Mutations in a minibinder against a FabZ family dehydratase

The target was a 3-hydroxyacyl-ACP dehydratase FabZ family protein from Actinomycetes.

Target sequence: MTGFPSSPVEVVERSGVTAVARVRVAADDPVFAGHFPGLPVLPGVAVVEFAHRAAVATAPGPRRLAAIESSRFLRPTFPGTTLTVHLTWDDARCAAVVSDADGVVARIKLRYEEP

Starting binder, the first reference: QSEIDRRAKLAADSFNREARKKKIDVEMDYDPKTKAFTITSKNKDLDLKEIFKLHEPFNRLLFVLN

Co-folded model of the target and the binder:
Amino acid sequence: MTGFPSSPVEVVERSGVTAVARVRVAADDPVFAGHFPGLPVLPGVAVVEFAHRAAVATAPGPRRLAAIESSRFLRPTFPGTTLTVHLTWDDARCAAVVSDADGVVARIKLRYEEP
Amino acid sequence: QSEIDRRAKLAADSFNREARKKKIDVEMDYDPKTKAFTITSKNKDLDLKEIFKLHEPFNRLLFVLN
């Protein structure tokens, strides 16, 4: 059974329509339960969740997630990794480029609605 | 026509079958031109907690590629 990720997302920069956030993926994060015996790997939906939390934290007002319009996953993420999330807002859409020390991990595009 | 595209489409189909079985109103689609997955809900906001209940294929596809 997979736990919901609890590692905190910290906004480290915000300028105009762009922002940067960081997540140190805690090795004891409940998301690793059941993923996978003998090979703990961060699920792709957890990368999306971190990007979503970063997007909400940097949005100009309240937002509800309407769609994952694009997600591409390029490399796996292991416990203890620090992820950097680069965000670009365009109206109702937020593009996230997620990277670690070795390069891009994922490219995600999210569409939102106002409550 | 890459084997990656074929595996990704099968994975999206499998995700969708599980979503219907568990009555989770989401749909995954794969676009081979962009190599990207789309996930939507027809009638409401997308709830990521519901998606965490499904076996998503992303990590398995990554290991096949490597």

Nothing was measured in a laboratory: all structures and outcomes were computed predictions.

1. The first mutant combined p.Phe37Ser, p.Asn59Tyr and p.Leu62Thr in the binder. Phe37 had paired backbones with target Ser71, while loop residues Asn59 and Leu62 had grazed target Phe36, Pro43, Gly44 and Phe73. Computed binding went down. Ser37 stayed paired, but Tyr59 and Thr62 made no steady contact, suggesting that even light loop contacts mattered.

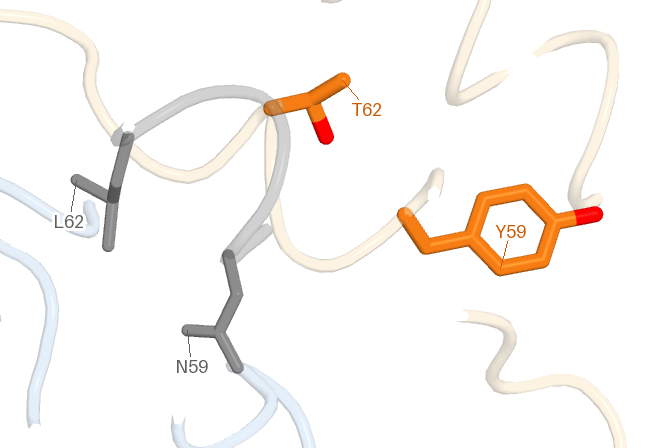
Mutations p.Asn59Tyr and p.Leu62Thr, with old side chains gray and new ones orange; target residues, blue elsewhere, are too distant to appear. Each close-up shows one of several predicted models, with close polar atoms joined by dashes; the text counts only contacts that most of the models share.

2. Mutations p.Lys49Gln and p.Phe58Tyr replaced a helix residue lying against target Phe4 and a loop residue against target Phe73. Computed binding fell. Gln49 kept its contact, but Tyr58 only brushed target Gly44 and Val45. Binder Phe37 switched backbone partners from target Ser71 to Phe73, so the strand had probably slipped out of register.

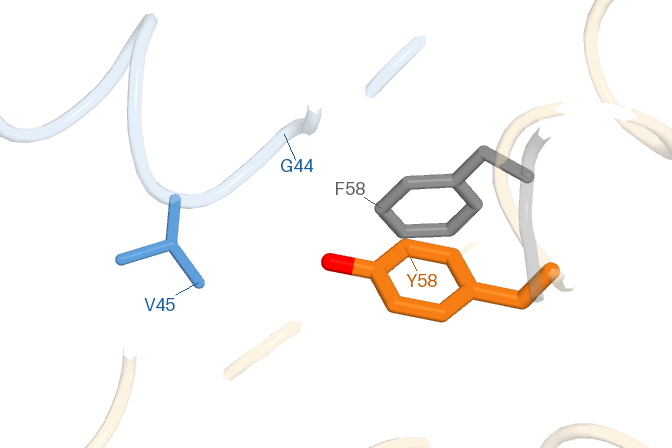
Mutation p.Phe58Tyr with target Gly44 and Val45.

3. The same two positions received p.Lys49Leu and p.Phe58Gln, alongside p.Asn59Ile and p.Asn66Phe; Asn66 had lacked steady contact. Computed binding went down, and the pose shifted. Leu49 still met target Phe4, and Phe66 paired backbones with target Phe73, but Gln58 and Ile59 held no contact. Losing the aromatic packing at 58 may have contributed.

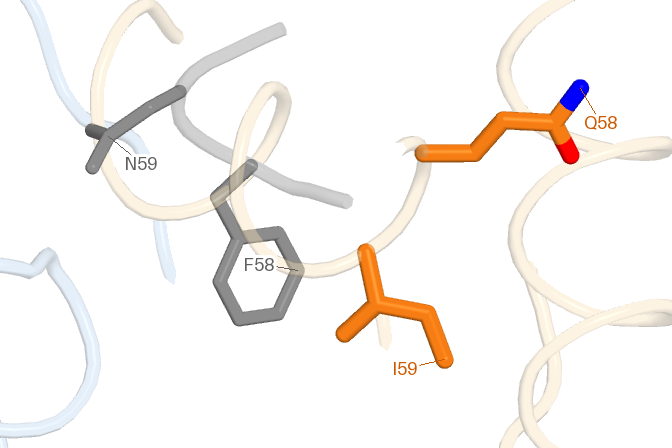
Mutations p.Asn59Ile and p.Phe58Gln, with no target residue near enough to draw.

4. This mutant carried p.Asp45Leu and p.Leu48Lys. Asp45 had formed a salt bridge with target Arg64, and helical Leu48 had nestled among target Val48, Glu49, His52 and Leu65. Computed binding dropped sharply, leaving no reliable pose. Burying a charged lysine in a site filled by leucine was a plausible cause, though the salt bridge was removed too.

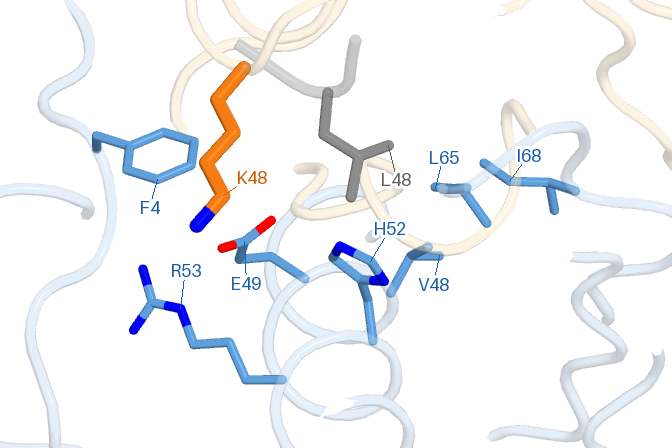
Mutation p.Leu48Lys overlaid on the reference pose, with target residues including Val48, Glu49, His52 and Leu65.

5. Next came p.Ile39Asn, p.Leu46Gln and p.Lys49Pro. Ile39 had paired with and leaned on target Ile68; Leu46 had paired with target Leu65 and covered Leu65, Ala67 and Ile68; Lys49 had touched target Phe4. Computed binding went far down, and the binder could not be confidently placed. Polar amides probably suited this hydrophobic patch poorly, and proline may have distorted the helix.

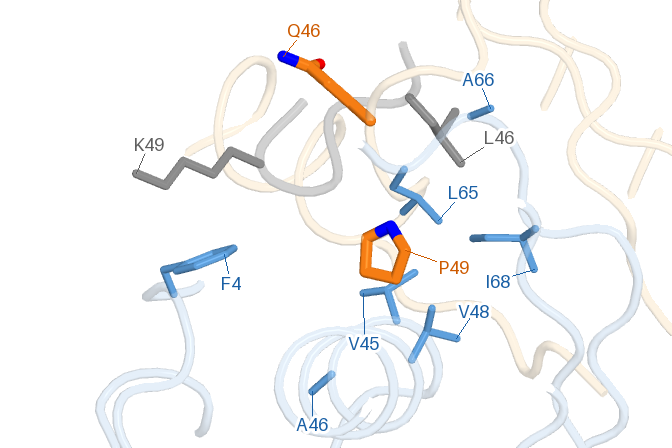
Mutations p.Leu46Gln and p.Lys49Pro overlaid on the reference pose, with target residues including Phe4, Leu65 and Ile68.

6. Mutations p.Asp31Ser, p.Ile39Thr and p.Glu56Leu were combined. Asp31 had no steady partner, Ile39 lay against target Ile68, and Glu56 had touched target Val45 and hydrogen-bonded to Gly44. Computed binding went up, making this mutant the reference. Thr39, β-branched like isoleucine, preserved both pairing and packing, while Ser31 and Leu56 made no steady contact. The contacts did not explain the gain.

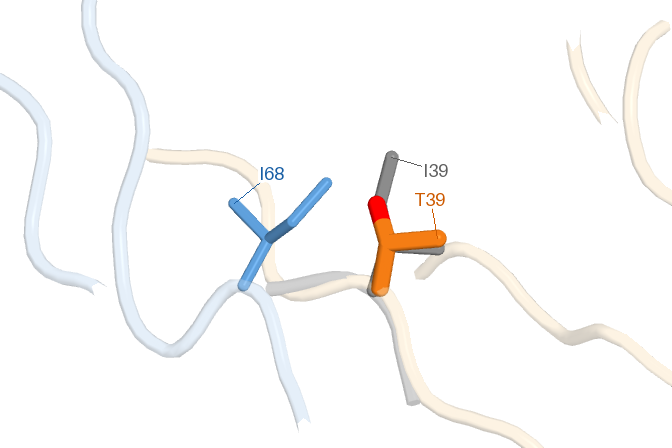
Mutation p.Ile39Thr with target Ile68.

7. The mutations here were p.Thr38Ile, p.Lys44Tyr, p.Pro57Gln and p.Arg60Gly. Thr38 had hydrogen-bonded to the backbone of target Glu69, Lys44 had skimmed target Leu65 and Ala66, and Arg60 had rested on target Phe36; Pro57 had no steady partner. A large fall in computed binding followed, with no dependable pose. Losing the threonine hydroxyl or loosening the loop could have been responsible.

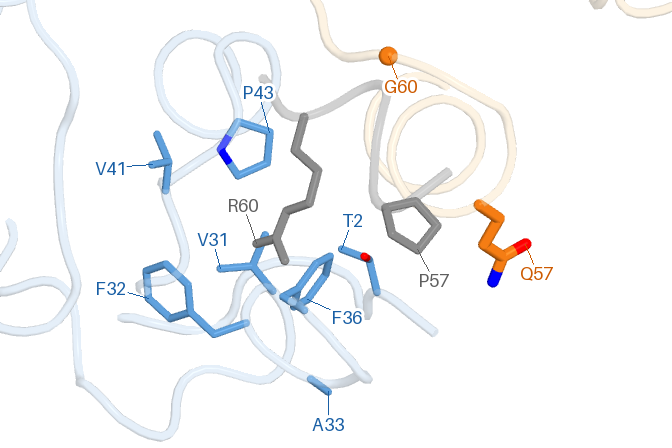
Mutations p.Arg60Gly and p.Pro57Gln overlaid on the reference pose, with target residues including Phe36, Val41 and Pro43.

8. Mutation p.Leu46Tyr accompanied p.Lys49Pro, altering the residues on target Leu65, Ala67 and Ile68 and on target Phe4, respectively. Computed binding plunged, and no trustworthy pose emerged. As in mutant 5, the likely harm from a helical proline could not be separated from the loss of Leu46.

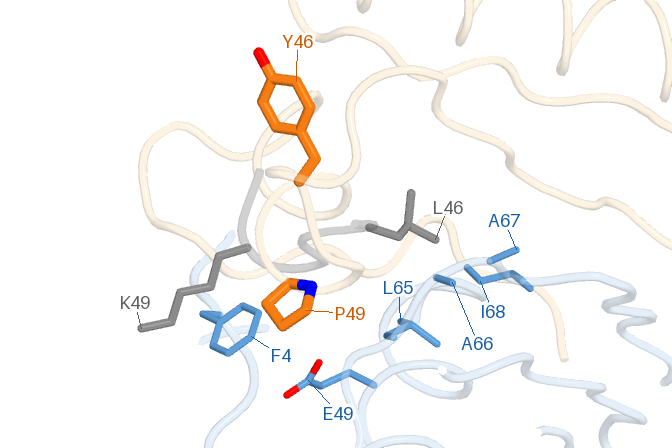
Mutations p.Leu46Tyr and p.Lys49Pro overlaid on the reference pose, with target residues including Phe4, Leu65, Ala67 and Ile68.

9. This mutant combined p.Glu27Lys, p.Ala36Ser, p.Phe37Trp and p.Asp45Pro. Glu27 had no steady contact. Ala36 had touched target Ser70 and Arg72, Phe37 had paired with target Ser71 and touched Phe73, and Asp45 had bridged to target Arg64 near the like-charged Glu113. Computed binding rose, and the mutant became the reference. Ser36 added a hydrogen bond to Ser70, Trp37 kept both contacts, and Pro45 lay against Arg64. The new bond and relief from repulsion may have outweighed the lost salt bridge.

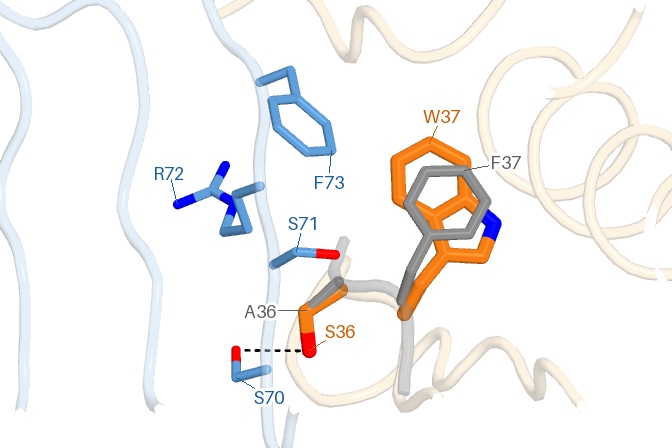
Mutations p.Phe37Trp and p.Ala36Ser with target Ser70, Ser71, Arg72 and Phe73.

10. Mutations p.Leu46Phe, p.Leu48Ile, p.Phe52Leu and p.Asn59Ser came together. Both leucines had adjoined target Leu65, Phe52 had spanned target Thr2, Phe4, Pro5, Val45, Ala46 and Glu49, and Asn59 had touched target Pro43. Computed binding went down steeply. Ile48 and Ser59 kept their partners, but Phe46 lost the backbone pairing with Leu65, and Leu52 reached only Phe4, Pro5 and Val45. Shape apparently mattered as well as hydrophobicity.

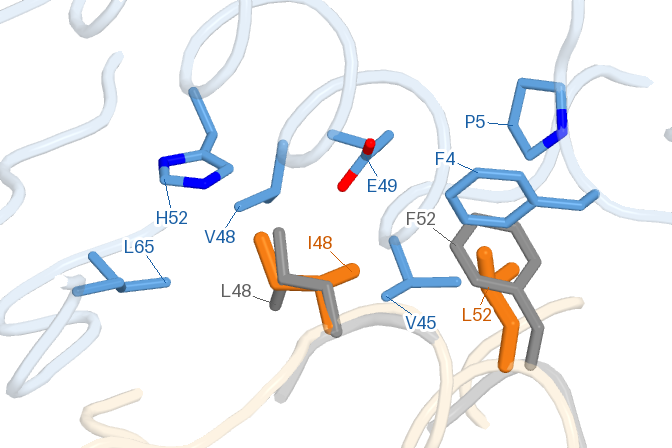
Mutations p.Phe52Leu and p.Leu48Ile with target Phe4, Pro5, Val45, Val48, Glu49, His52 and Leu65.

11. Reversions p.Trp37Phe and p.Thr39Ile joined p.Phe63Glu and p.Leu65Ile. Trp37 had touched target Phe73, Thr39 target Ile68, and Phe63 target Val41, Phe73, Arg75 and Pro76; Leu65 had grazed target Leu74. Computed binding declined. Ile39 kept its contacts and Ile65 settled against target Arg72 and Leu74, but Phe37 missed Phe73 and Glu63 lost every steady contact. A carboxylate probably suited that largely nonpolar surface poorly.

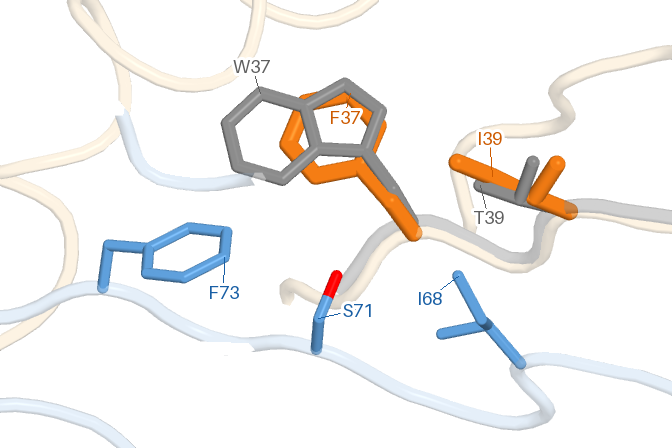
Mutations p.Trp37Phe and p.Thr39Ile with target Ile68, Ser71 and Phe73.

12. Mutation p.Trp37Phe, at the residue touching target Phe73, was paired with p.Lys23Gly, in a loop position without steady contact. Computed binding went down. Phe37 remained paired with target Ser71 but again missed Phe73. The larger indole seemed to hold that contact better, although glycine could also have loosened the binder.

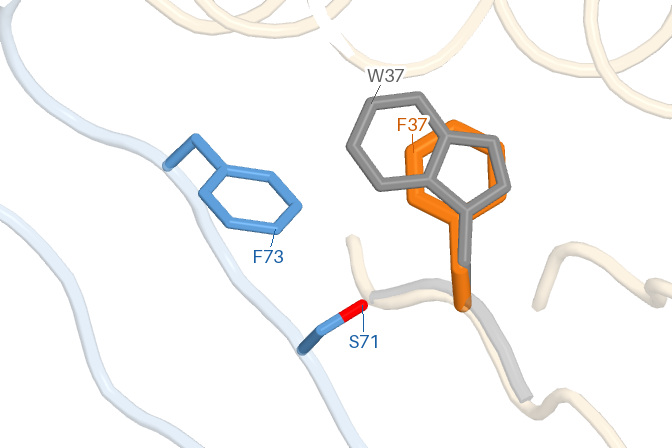
Mutation p.Trp37Phe with target Ser71 and Phe73.

13. In the mutant with p.His55Ala and p.Leu62Phe, helical His55 had lacked a steady partner, and Leu62 had lain against target Gly44 and Phe73. Computed binding went up, giving a new reference. Ala55 met target Val45, while Phe62 touched its partners only lightly. The small alanine may have let the helix seat better, though neighboring contacts were both gained and lost.

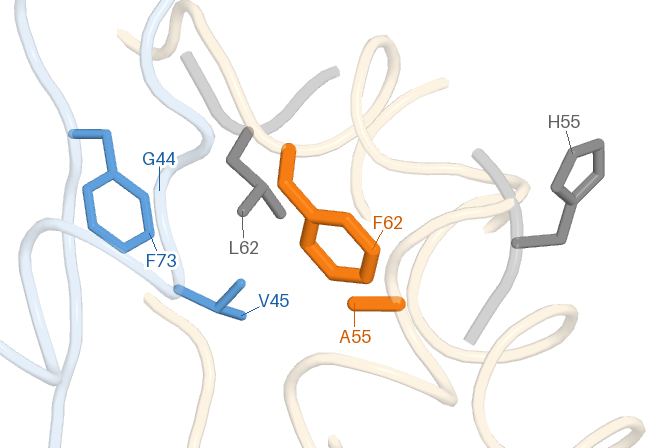
Mutations p.Leu62Phe and p.His55Ala with target Gly44, Val45 and Phe73.

14. The next mutant carried p.Lys35Gly, p.Leu54Ile, p.Ala55Phe and p.Asn66Asp. Lys35 had leaned on target Arg72 and Ala55 on target Val45; Asn66 had grazed target Arg72 and Leu74, and Leu54 had no steady partner. Computed binding decreased. Gly35 barely reached Arg72, Asp66 brushed only Leu74, and Ile54 and Phe55 held no contact. Position 55 seemed to prefer a small side chain.

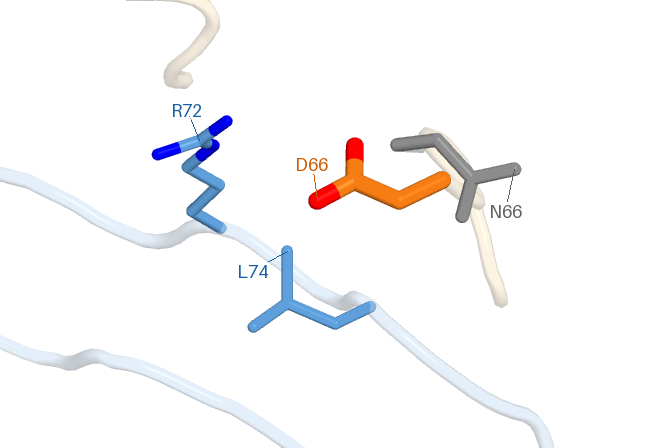
Mutation p.Asn66Asp with target Arg72 and Leu74.

15. Mutations p.Arg17Glu and p.Val64Pro replaced a helix residue without steady contact and a loop residue skimming target Phe73 and Leu74. Up went computed binding, and this mutant became the reference. Pro64 sat against Leu74, perhaps stiffening the loop in a useful shape. Glu17 made no steady contact, but a charge effect remained possible.

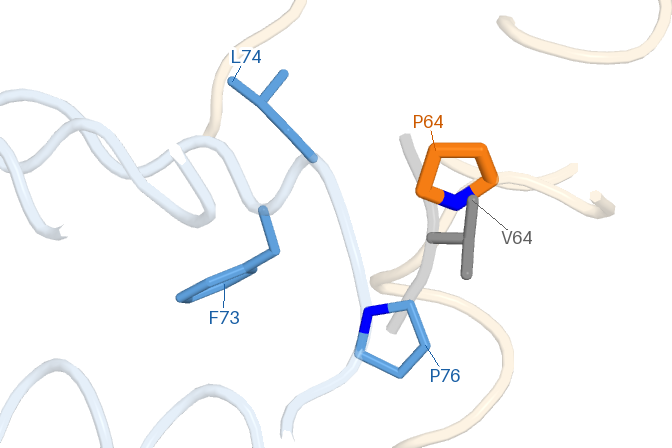
Mutation p.Val64Pro with target Phe73, Leu74 and Pro76.

16. This mutant combined p.Trp37Val, p.Thr38Arg, p.Thr39Trp and p.Leu46Trp. The old residues had engaged target Ser71 and Phe73, Glu69, Ile68, and Leu65 through Ile68, respectively. Computed binding went far down. Val37 lost Phe73, Arg38 lost the hydrogen bond to Glu69, and Trp39 kept its contacts. Trp46 traded backbone pairing with Leu65 for a bond to target Ala66. These losses together probably weakened the grip on the target's strands.

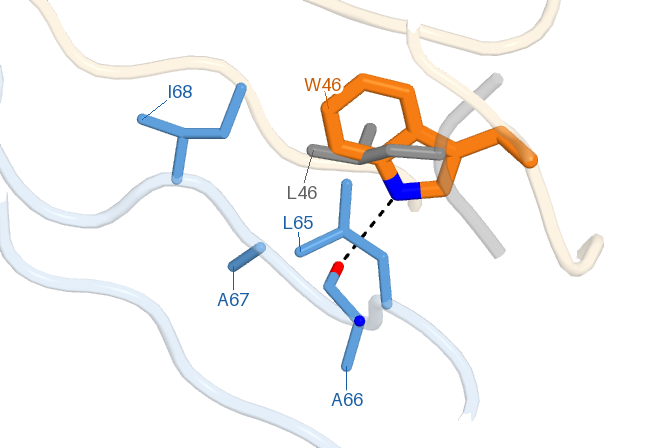
Mutation p.Leu46Trp with target Leu65, Ala66, Ala67 and Ile68.

Mutant 15 was the best overall, with a confidently predicted interface and computed binding far above the start. It accumulated the mutations of mutants 6, 9, 13 and 15.

Final binder: QSEIDRRAKLAADSFNEEARKKKIDVKMDYSPKTKSWTTTSKNKPLDLKEIFKLALPFNRLFFPLN

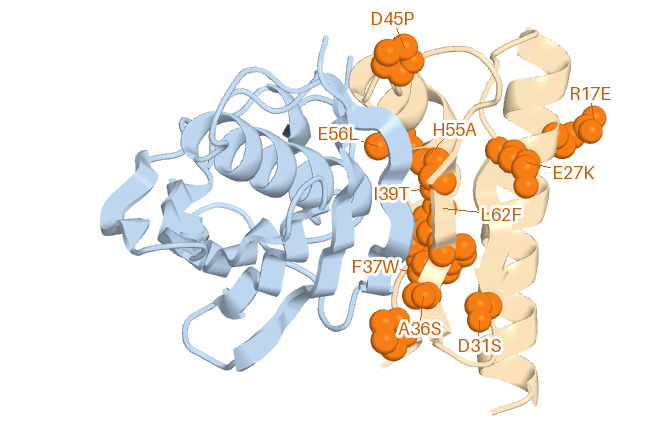
The final complex, with the target pale blue, the binder pale orange and side chains differing from the start as orange spheres.

The predictions favored a binder strand running along target Ile68 to Phe73: serine at 36 bonding to target Ser70, tryptophan at 37 reaching target Phe73, and threonines at 38 and 39 against target Glu69 and Ile68. They favored leucines at binder 46 and 48 around target Leu65, phenylalanine at 52 across target Phe4, Pro5 and Val45, and a small residue at 55. In the binder's last loop, Asn59 met target Pro43 and Gly44, while Phe62, Phe63 and Pro64 covered target Phe73 to Pro76.

The changes to avoid, as predicted, were polar or aromatic replacements for binder Leu46, lysine at 48, proline at 49, a smaller side chain at 37 or 52, glutamate at 63, and loss of Thr38 or Phe58. The salt bridge to target Arg64 appeared dispensable. Because every mutant carried several mutations, each preference remained an inference.